# Edits to a minibinder against the tellurite resistance protein TerB

## The starting design and how it sat

Our target was the tellurite resistance protein TerB from *Pseudomonas*, perhaps only one domain of it. The binder was a 90-residue helical minibinder. Structures and outcomes alike were computed, with nothing measured in the laboratory, so whether any of these designs really binds is unknown.

Target sequence: MGFLSNLGKNLAEQAKRFAPAALSPEKRFARGLITISALMTMADGSAEDSEVEKSSQIIAGHRSIQQHLTPADAHEMYGVIIGELQKAYTNSTSRLLEVNKRIAEIADSVKEPHWRRELIEFAGIMATSNSRGVAGDDERALQKKLSEALV

Starting design: SDEEIEEFIEYVKSLIEEYKLSGFLGDIYRLIANNVREFLDIVKENGLEDLSDDELMEKFIDLLAEIGKEKYGKKIMKKFLRNLLMRKNQ

Predicted complex (target, then binder):
Amino acid sequence: MGFLSNLGKNLAEQAKRFAPAALSPEKRFARGLITISALMTMADGSAEDSEVEKSSQIIAGHRSIQQHLTPADAHEMYGVIIGELQKAYTNSTSRLLEVNKRIAEIADSVKEPHWRRELIEFAGIMATSNSRGVAGDDERALQKKLSEALV
Amino acid sequence: SDEEIEEFIEYVKSLIEEYKLSGFLGDIYRLIANNVREFLDIVKENGLEDLSDDELMEKFIDLLAEIGKEKYGKKIMKKFLRNLLMRKNQ
């Protein structure tokens, strides 16, 4: 039974860990931070492996994420979200729809004003960290949408 | 056995439904369910039954990454699957 039993146990544990319905409010906030990082990494519709790795390291070291998720869980959640964006980003229209959906989900899942302010601040930090020190047009538009949704 | 494989496949499908797994994560669970029988047949046909669970998992990850490479890229698939399937809880 070993291989199948162990695989099944792992899959059940991961499903429970990352399913939206299973997350505590604190983990929804951490997911919000991770989602913002993924959206900024892919702001122009794609991401190079080096950009994904850099953002993953920033997430692993982030204080507010570490309070609620282990570095391994944060890495796995980031990977799930990046994969979901890559699946959805087939053209500019599907990208716009997915971005709007993700922003609405963050706003719906994180209601606390102090966490919403942290999410907005983090979006600003991430918008400039993936560029030459100045946010590009796509990152700036994303930052504006996030700020408007989270006020 | 065939019965164990069928029970596992139904269990994975039940996890998808119970936790409402969609998008990439749901696709990964379906990929696992759809390919585990072929993987285990390959293991048996090549005399690999004595490999450790970790060794078998690495080979399964390689198979799944090859199948998913056109949609997601092989390197990304392999890294994600290792983190998902070979992470050890303390």

The binder used four helices. On helix 1, Phe8, Tyr11, Val12, Leu15 and Tyr19 ran along the target's first helix, from Leu4 to Ala19. On helix 2, the side chain of Tyr29 hydrogen-bonded to the target backbone at Leu11 and Ala15, while Phe24 and Leu25 met Val80. Helix 3 placed Leu56, Met57 and Phe60 around target Phe3. Helix 4 reached a second target surface, around Glu76, Gly79 and Val80. Charge framed the edges: binder Asp27 paired with target Lys87, Lys79 with Glu53, and Arg87 with Asp73 and Glu76.

Each design below edited the running best, and its edits were kept only if it scored above that design.

## Phe24 to Met, Asp27 to Glu, Lys71 to Glu

The first design carried three edits. Phe24 had touched target Val80, Gly83 and Glu84; Asp27 had made a salt bridge with Lys87; and Lys71 had sat beside that same lysine, like charge near like. Predicted binding was unchanged, and the starting design stayed the running best. Met24 kept Val80 and Glu84, Glu27 lost its steady contact, and Glu71 took over the salt bridge with Lys87. One pairing probably replaced the other, though with three edits together no single effect could be separated.

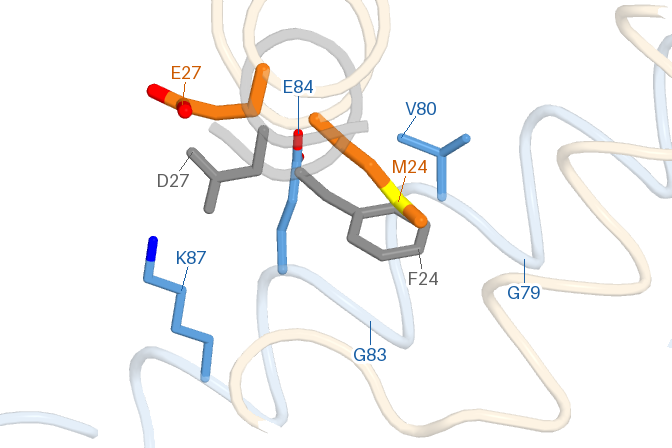
Close-up of Phe24 to Met and Asp27 to Glu, with the old side chains gray, the new ones orange, and target residues Gly79, Val80, Gly83, Glu84 and Lys87 blue. In every panel, a dashed line is a polar contact in that particular model; the text counts only contacts that most of the models share.

## Gly26 to Glu

Gly26, on helix 2, had no steady contact with the target. Putting glutamate there left the design level with the running best, which was retained. Glu26 found no partner either, and only small shifts appeared nearby, with Leu25 trading target Val80 for Phe18. A side chain that meets nothing would be expected to change little.

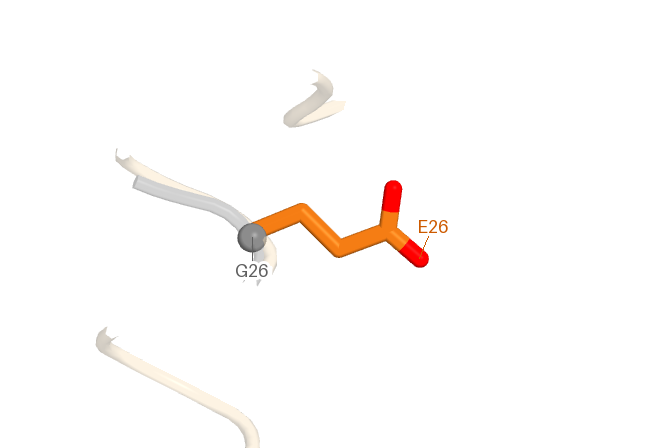
Close-up of Gly26 to Glu, where no target residue is close enough to be drawn.

## Leu15 to Ile, Leu21 to Glu, Phe80 to Leu

Next came three edits to greasy positions. Leu15 had touched target Leu11 and Ala12, Leu21 had touched Ala15, and Phe80 had covered Gly79 and Val80. This was a poorer predicted binder, so all three edits were dropped. The model gave no trustworthy placement for the new side chains, so contacts could not explain the drop. A charged glutamate facing Ala15 may have been unfavorable, but the edits were never tested apart.

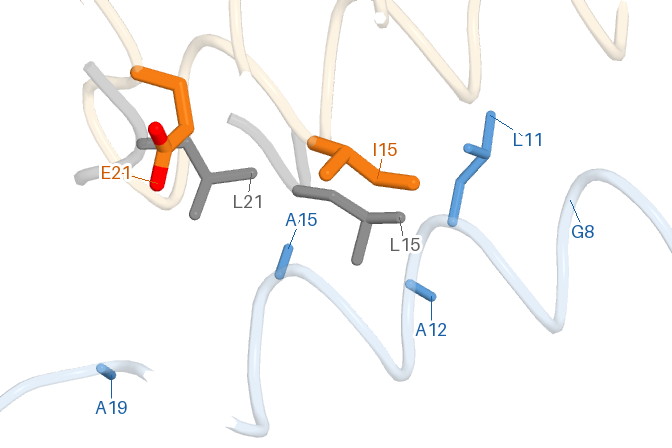
Close-up of Leu15 to Ile and Leu21 to Glu, with target residues Gly8, Leu11, Ala12, Ala15 and Ala19.

## Phe39 to Tyr

Phe39, on helix 2, had rested against target Phe3, ring near ring. The tyrosine version scored neither above nor below the running best in any meaningful way, and was not carried forward. Tyr39 still met Phe3. Keeping the aromatic ring probably kept most of what this position offered.

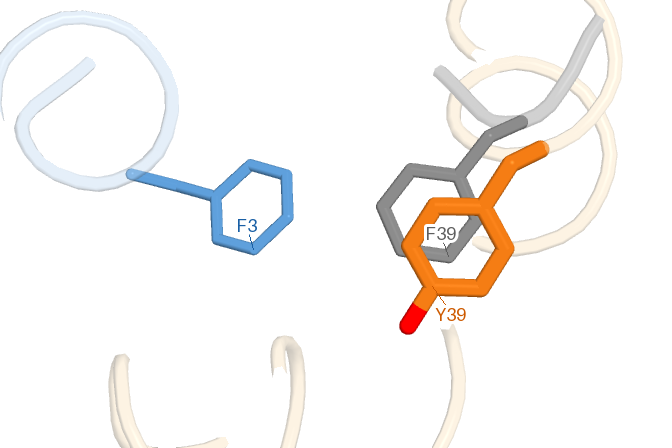
Close-up of Phe39 to Tyr, with target residue Phe3.

## Tyr11 to Phe

Tyr11, on helix 1, had touched target Gly8 through contact alone, with no hydrogen bond seen. Removing its hydroxyl left predicted binding unchanged, and tyrosine stayed. Phe11 touched Gly8 and added Ala12, while Tyr19 lost its contact with Ala19. Since the hydroxyl had no visible partner, its loss would be expected to cost little.

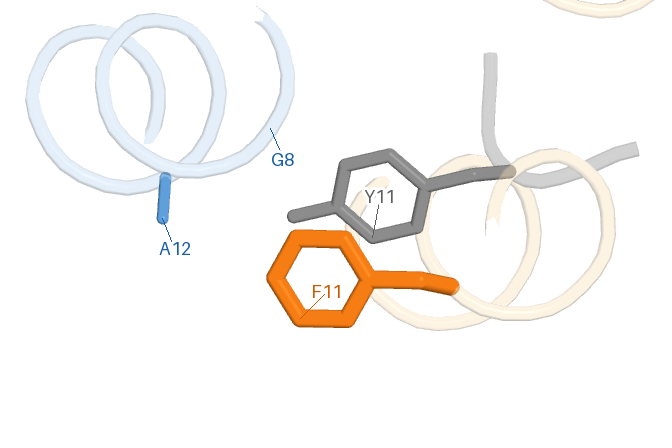
Close-up of Tyr11 to Phe, with target residues Gly8 and Ala12.

## Tyr19 to Trp

Tyr19, near the end of helix 1, had lain against target Ala15, Lys16 and Ala19. Tryptophan offered a larger aromatic surface. The result was about even with the running best, so the edit was left behind. Trp19 kept all three contacts and reached Ala22 as well, but elsewhere Lys71 lost its contact with Lys87. The extra reach apparently added little that the tyrosine lacked.

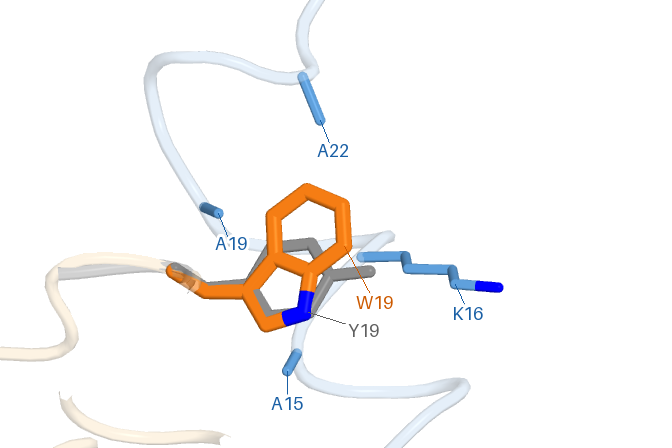
Close-up of Tyr19 to Trp, with target residues Ala15, Lys16, Ala19 and Ala22.

## Lys75 to Gln

Lys75, on helix 4, had only grazed target Asp49. Glutamine removed its positive charge. Predicted binding again held steady, and the lysine was retained. Gln75 made no steady contact; so slight a touch probably left little to lose.

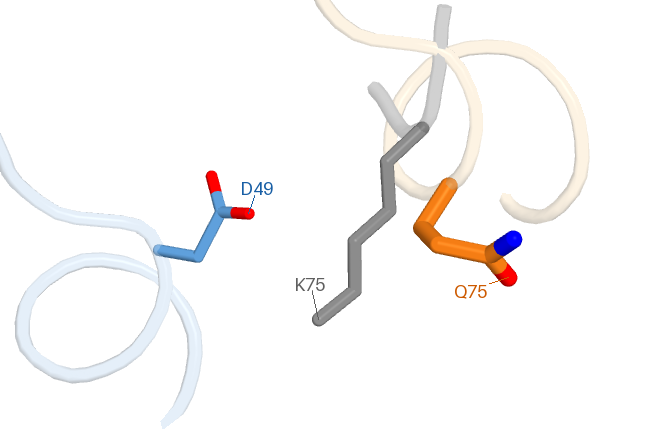
Close-up of Lys75 to Gln, with target residue Asp49.

## Tyr11 to Glu

Back at Tyr11, beside target Gly8, this edit swapped a large aromatic for a negative charge. The design was neither a better nor a poorer predicted binder, and the running best stood. Glu11 just brushed Gly8, and neighboring Val12 lost its touch on Leu11. Phenylalanine had also made no difference here, so the position probably carried little of the predicted binding.

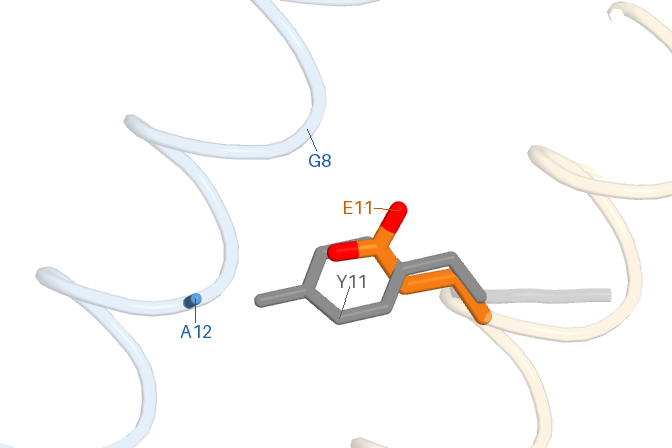
Close-up of Tyr11 to Glu, with target residues Gly8 and Ala12.

## Lys75 to Arg

Lys75 returned too, this time keeping its positive charge near target Asp49 but changing its shape. Its score matched the running best, and the edit was not adopted. Arg75 settled on no steady partner, while small gains and losses among Leu25, Phe80 and Leu85 showed no clear trend. Like glutamine before it, arginine suggested a marginal position.

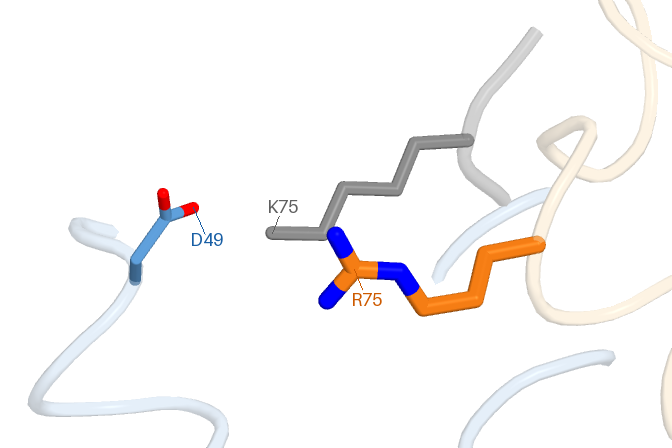
Close-up of Lys75 to Arg, with target residue Asp49.

## Ile76 to Phe

One residue along helix 4, Ile76 had made only glancing contact with target Asp49 and Gln86. The edit replaced it with phenylalanine. Predicted binding was improved by a large margin, and this design became the running best. Phe76 lay against target Gly79, Ile82 and Gly83, and Tyr72 gained Gln86. The likely reason was size: the larger, greasy ring could cover a surface that isoleucine had hardly used.

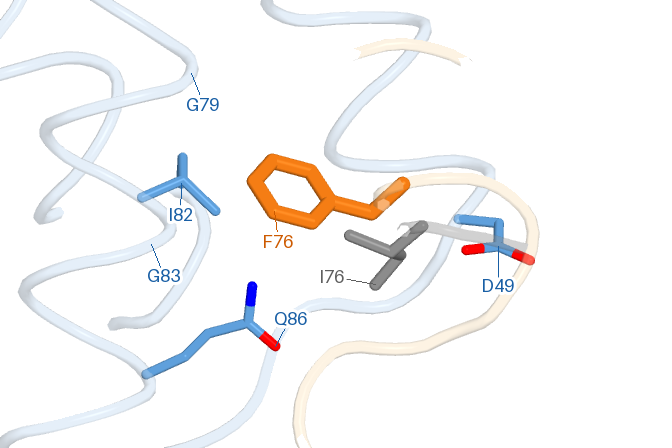
Close-up of Ile76 to Phe, with target residues Asp49, Gly79, Ile82, Gly83 and Gln86.

## Glu38 to Lys, Lys79 to Phe, Asn83 to Arg

With Phe76 in place, three more edits arrived together. Glu38 had no steady target contact, Lys79 had held a salt bridge with target Glu53, and Asn83 had skimmed Ala72, His75 and Glu76. The design scored above the running best, and all three edits were carried forward. Lys38 still touched nothing, Phe79 met Ser56 and Tyr78, and Arg83 made light contact with Gln14, His75 and Glu76. Greasy contact from Phe79 may have outweighed the lost salt bridge, but the gain belonged to the group.

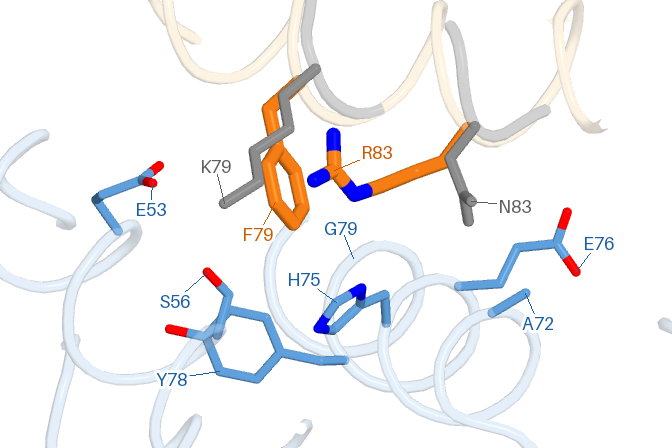
Close-up of Lys79 to Phe and Asn83 to Arg, with target residues Glu53, Ser56, Ala72, His75, Glu76, Tyr78 and Gly79.

## Arg83 to Leu

The new Arg83 was then edited to leucine, exchanging a charged side chain lightly touching Gln14, His75 and Glu76 for a greasy one. Predicted binding was unchanged, so arginine stayed. Leu83 made firmer contact with His75 and Glu76, but Phe79 lost Tyr78. Charge at position 83 therefore seemed dispensable.

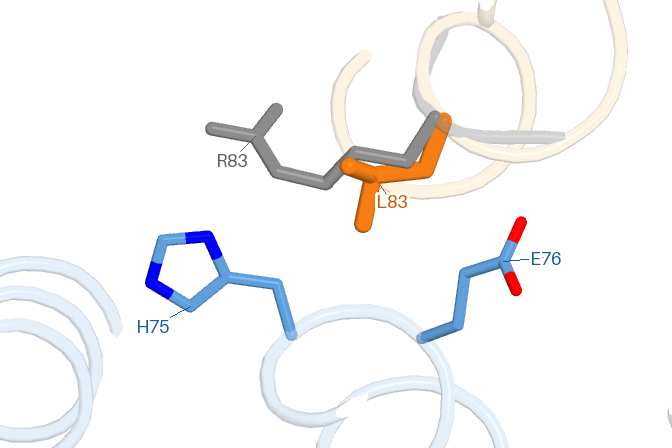
Close-up of Arg83 to Leu, with target residues His75 and Glu76.

## Val12 to Trp, Leu21 to Met, Tyr29 to Met

These edits returned to the target's first helix. Val12 had touched Leu11, Leu21 had touched Ala15, and Tyr29 had contacted both while hydrogen-bonding to their backbone. The result was a far poorer predicted binder, and none of the edits was kept. Trp12 gained Ala12 and Met21 held Ala15, but Met29 kept only Leu11, and Tyr11 lost Gly8 and Ala12. Methionine could not replace the tyrosine's side-chain hydrogen bonds, a plausible part of the loss, though the three edits were not separated.

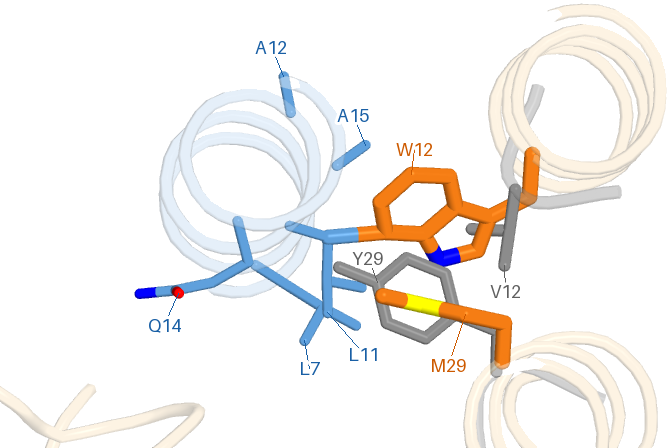
Close-up of Val12 to Trp and Tyr29 to Met, with target residues Leu7, Leu11, Ala12, Gln14 and Ala15.

## Phe60 to Tyr

Phe60, on helix 3, had covered target Phe3 and Leu7. Adding a hydroxyl gave a design on a par with the running best, and phenylalanine remained. Tyr60 met the same two residues, and Ile32 gained Leu7. As at position 39, the shared aromatic ring probably mattered more than the hydroxyl.

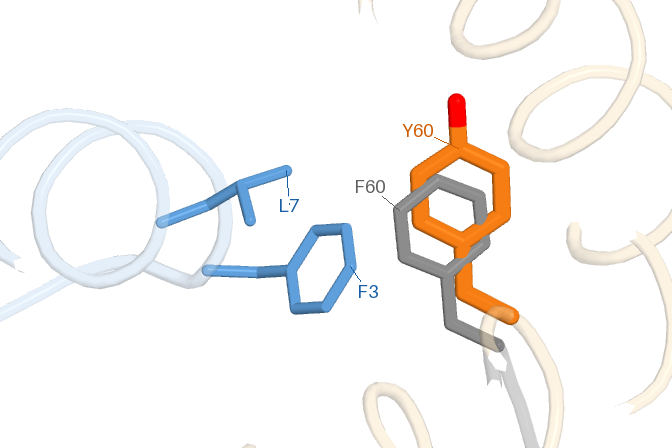
Close-up of Phe60 to Tyr, with target residues Phe3 and Leu7.

## Leu84 to Phe

Leu84, late in helix 4, had touched target Gln14 and Phe18. With phenylalanine there, the design was a better predicted binder and became the running best. Phe84 kept both neighbors, and its backbone hydrogen-bonded to Gln14. Arg83 gained His75, while Phe79 lost Ser56 and Tyr78. A larger aromatic surface beside Phe18 was the likely benefit.

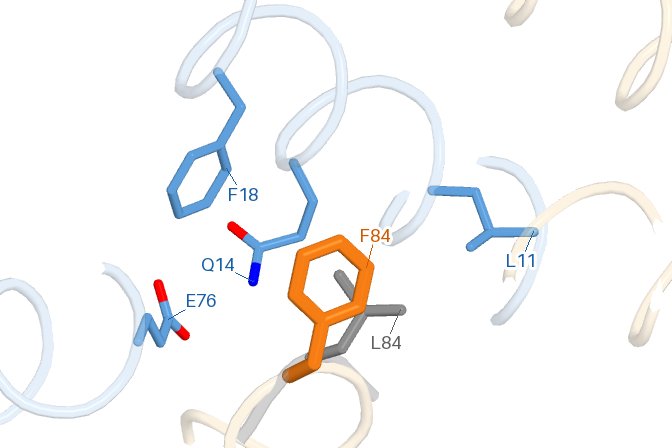
Close-up of Leu84 to Phe, with target residues Leu11, Gln14, Phe18 and Glu76.

## Met86 to Arg

Met86, in the loop after helix 4, had barely met target Asn10. Arginine brought a positive charge. Predicted binding did not move, and methionine stayed. Arg86 found no steady target contact, in keeping with a position at the margin.

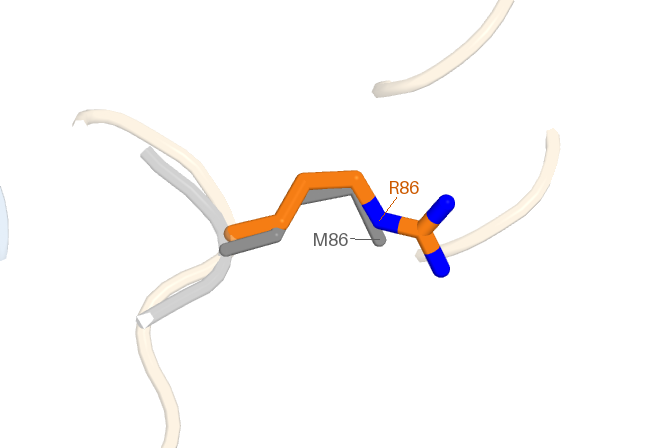
Close-up of Met86 to Arg, where no target residue is close enough to be drawn.

## The overall best

The best design was therefore the one that added Leu84 to Phe to Ile76 to Phe, Glu38 to Lys, Lys79 to Phe and Asn83 to Arg. It scored far above the starting design, with a confidently predicted interface.

Final design: SDEEIEEFIEYVKSLIEEYKLSGFLGDIYRLIANNVRKFLDIVKENGLEDLSDDELMEKFIDLLAEIGKEKYGKKFMKFFLRRFLMRKNQ

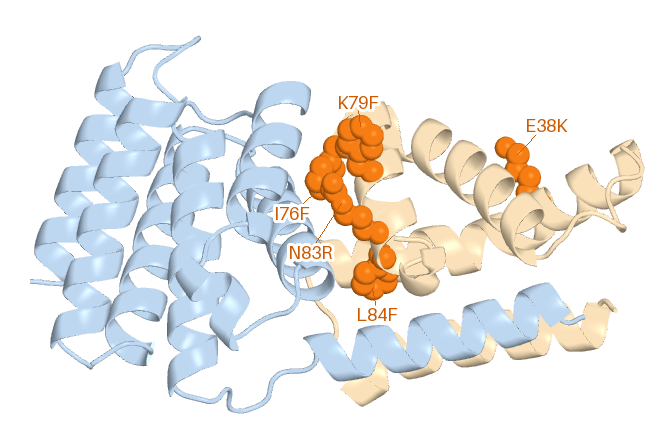
The whole final complex, with the target pale blue, the binder pale orange, and the side chains that differ from the start shown as orange spheres.

## What this target wanted from a binder

The predictions favored large aromatic side chains on helix 4. Phenylalanine at 76, against target Gly79, Ile82 and Gly83, gave the clearest gain from a single edit; phenylalanine at 84, beside Gln14 and Phe18, gave a smaller one. Phe79 arrived in a favorable group, but its own value stayed unproven.

Around target Phe3, positions 39 and 60 accepted either phenylalanine or tyrosine. Position 19 did equally well with tyrosine or tryptophan. Along the target's first helix, the predictions favored keeping Tyr29, which could hydrogen-bond to the backbone, and greasy residues at 15 and 21. The groups of edits that disturbed these positions fared worse, though no single culprit was identified.

Near target Lys87, a negative charge at 27 or 71 could form the salt bridge. Positions 11, 75 and 86 tolerated every change tried, and 83 took arginine or leucine equally well, so they offered little to gain from these swaps. The predictions advised against trading away several first-helix contacts at once, and against expecting much from a new charge without a partner.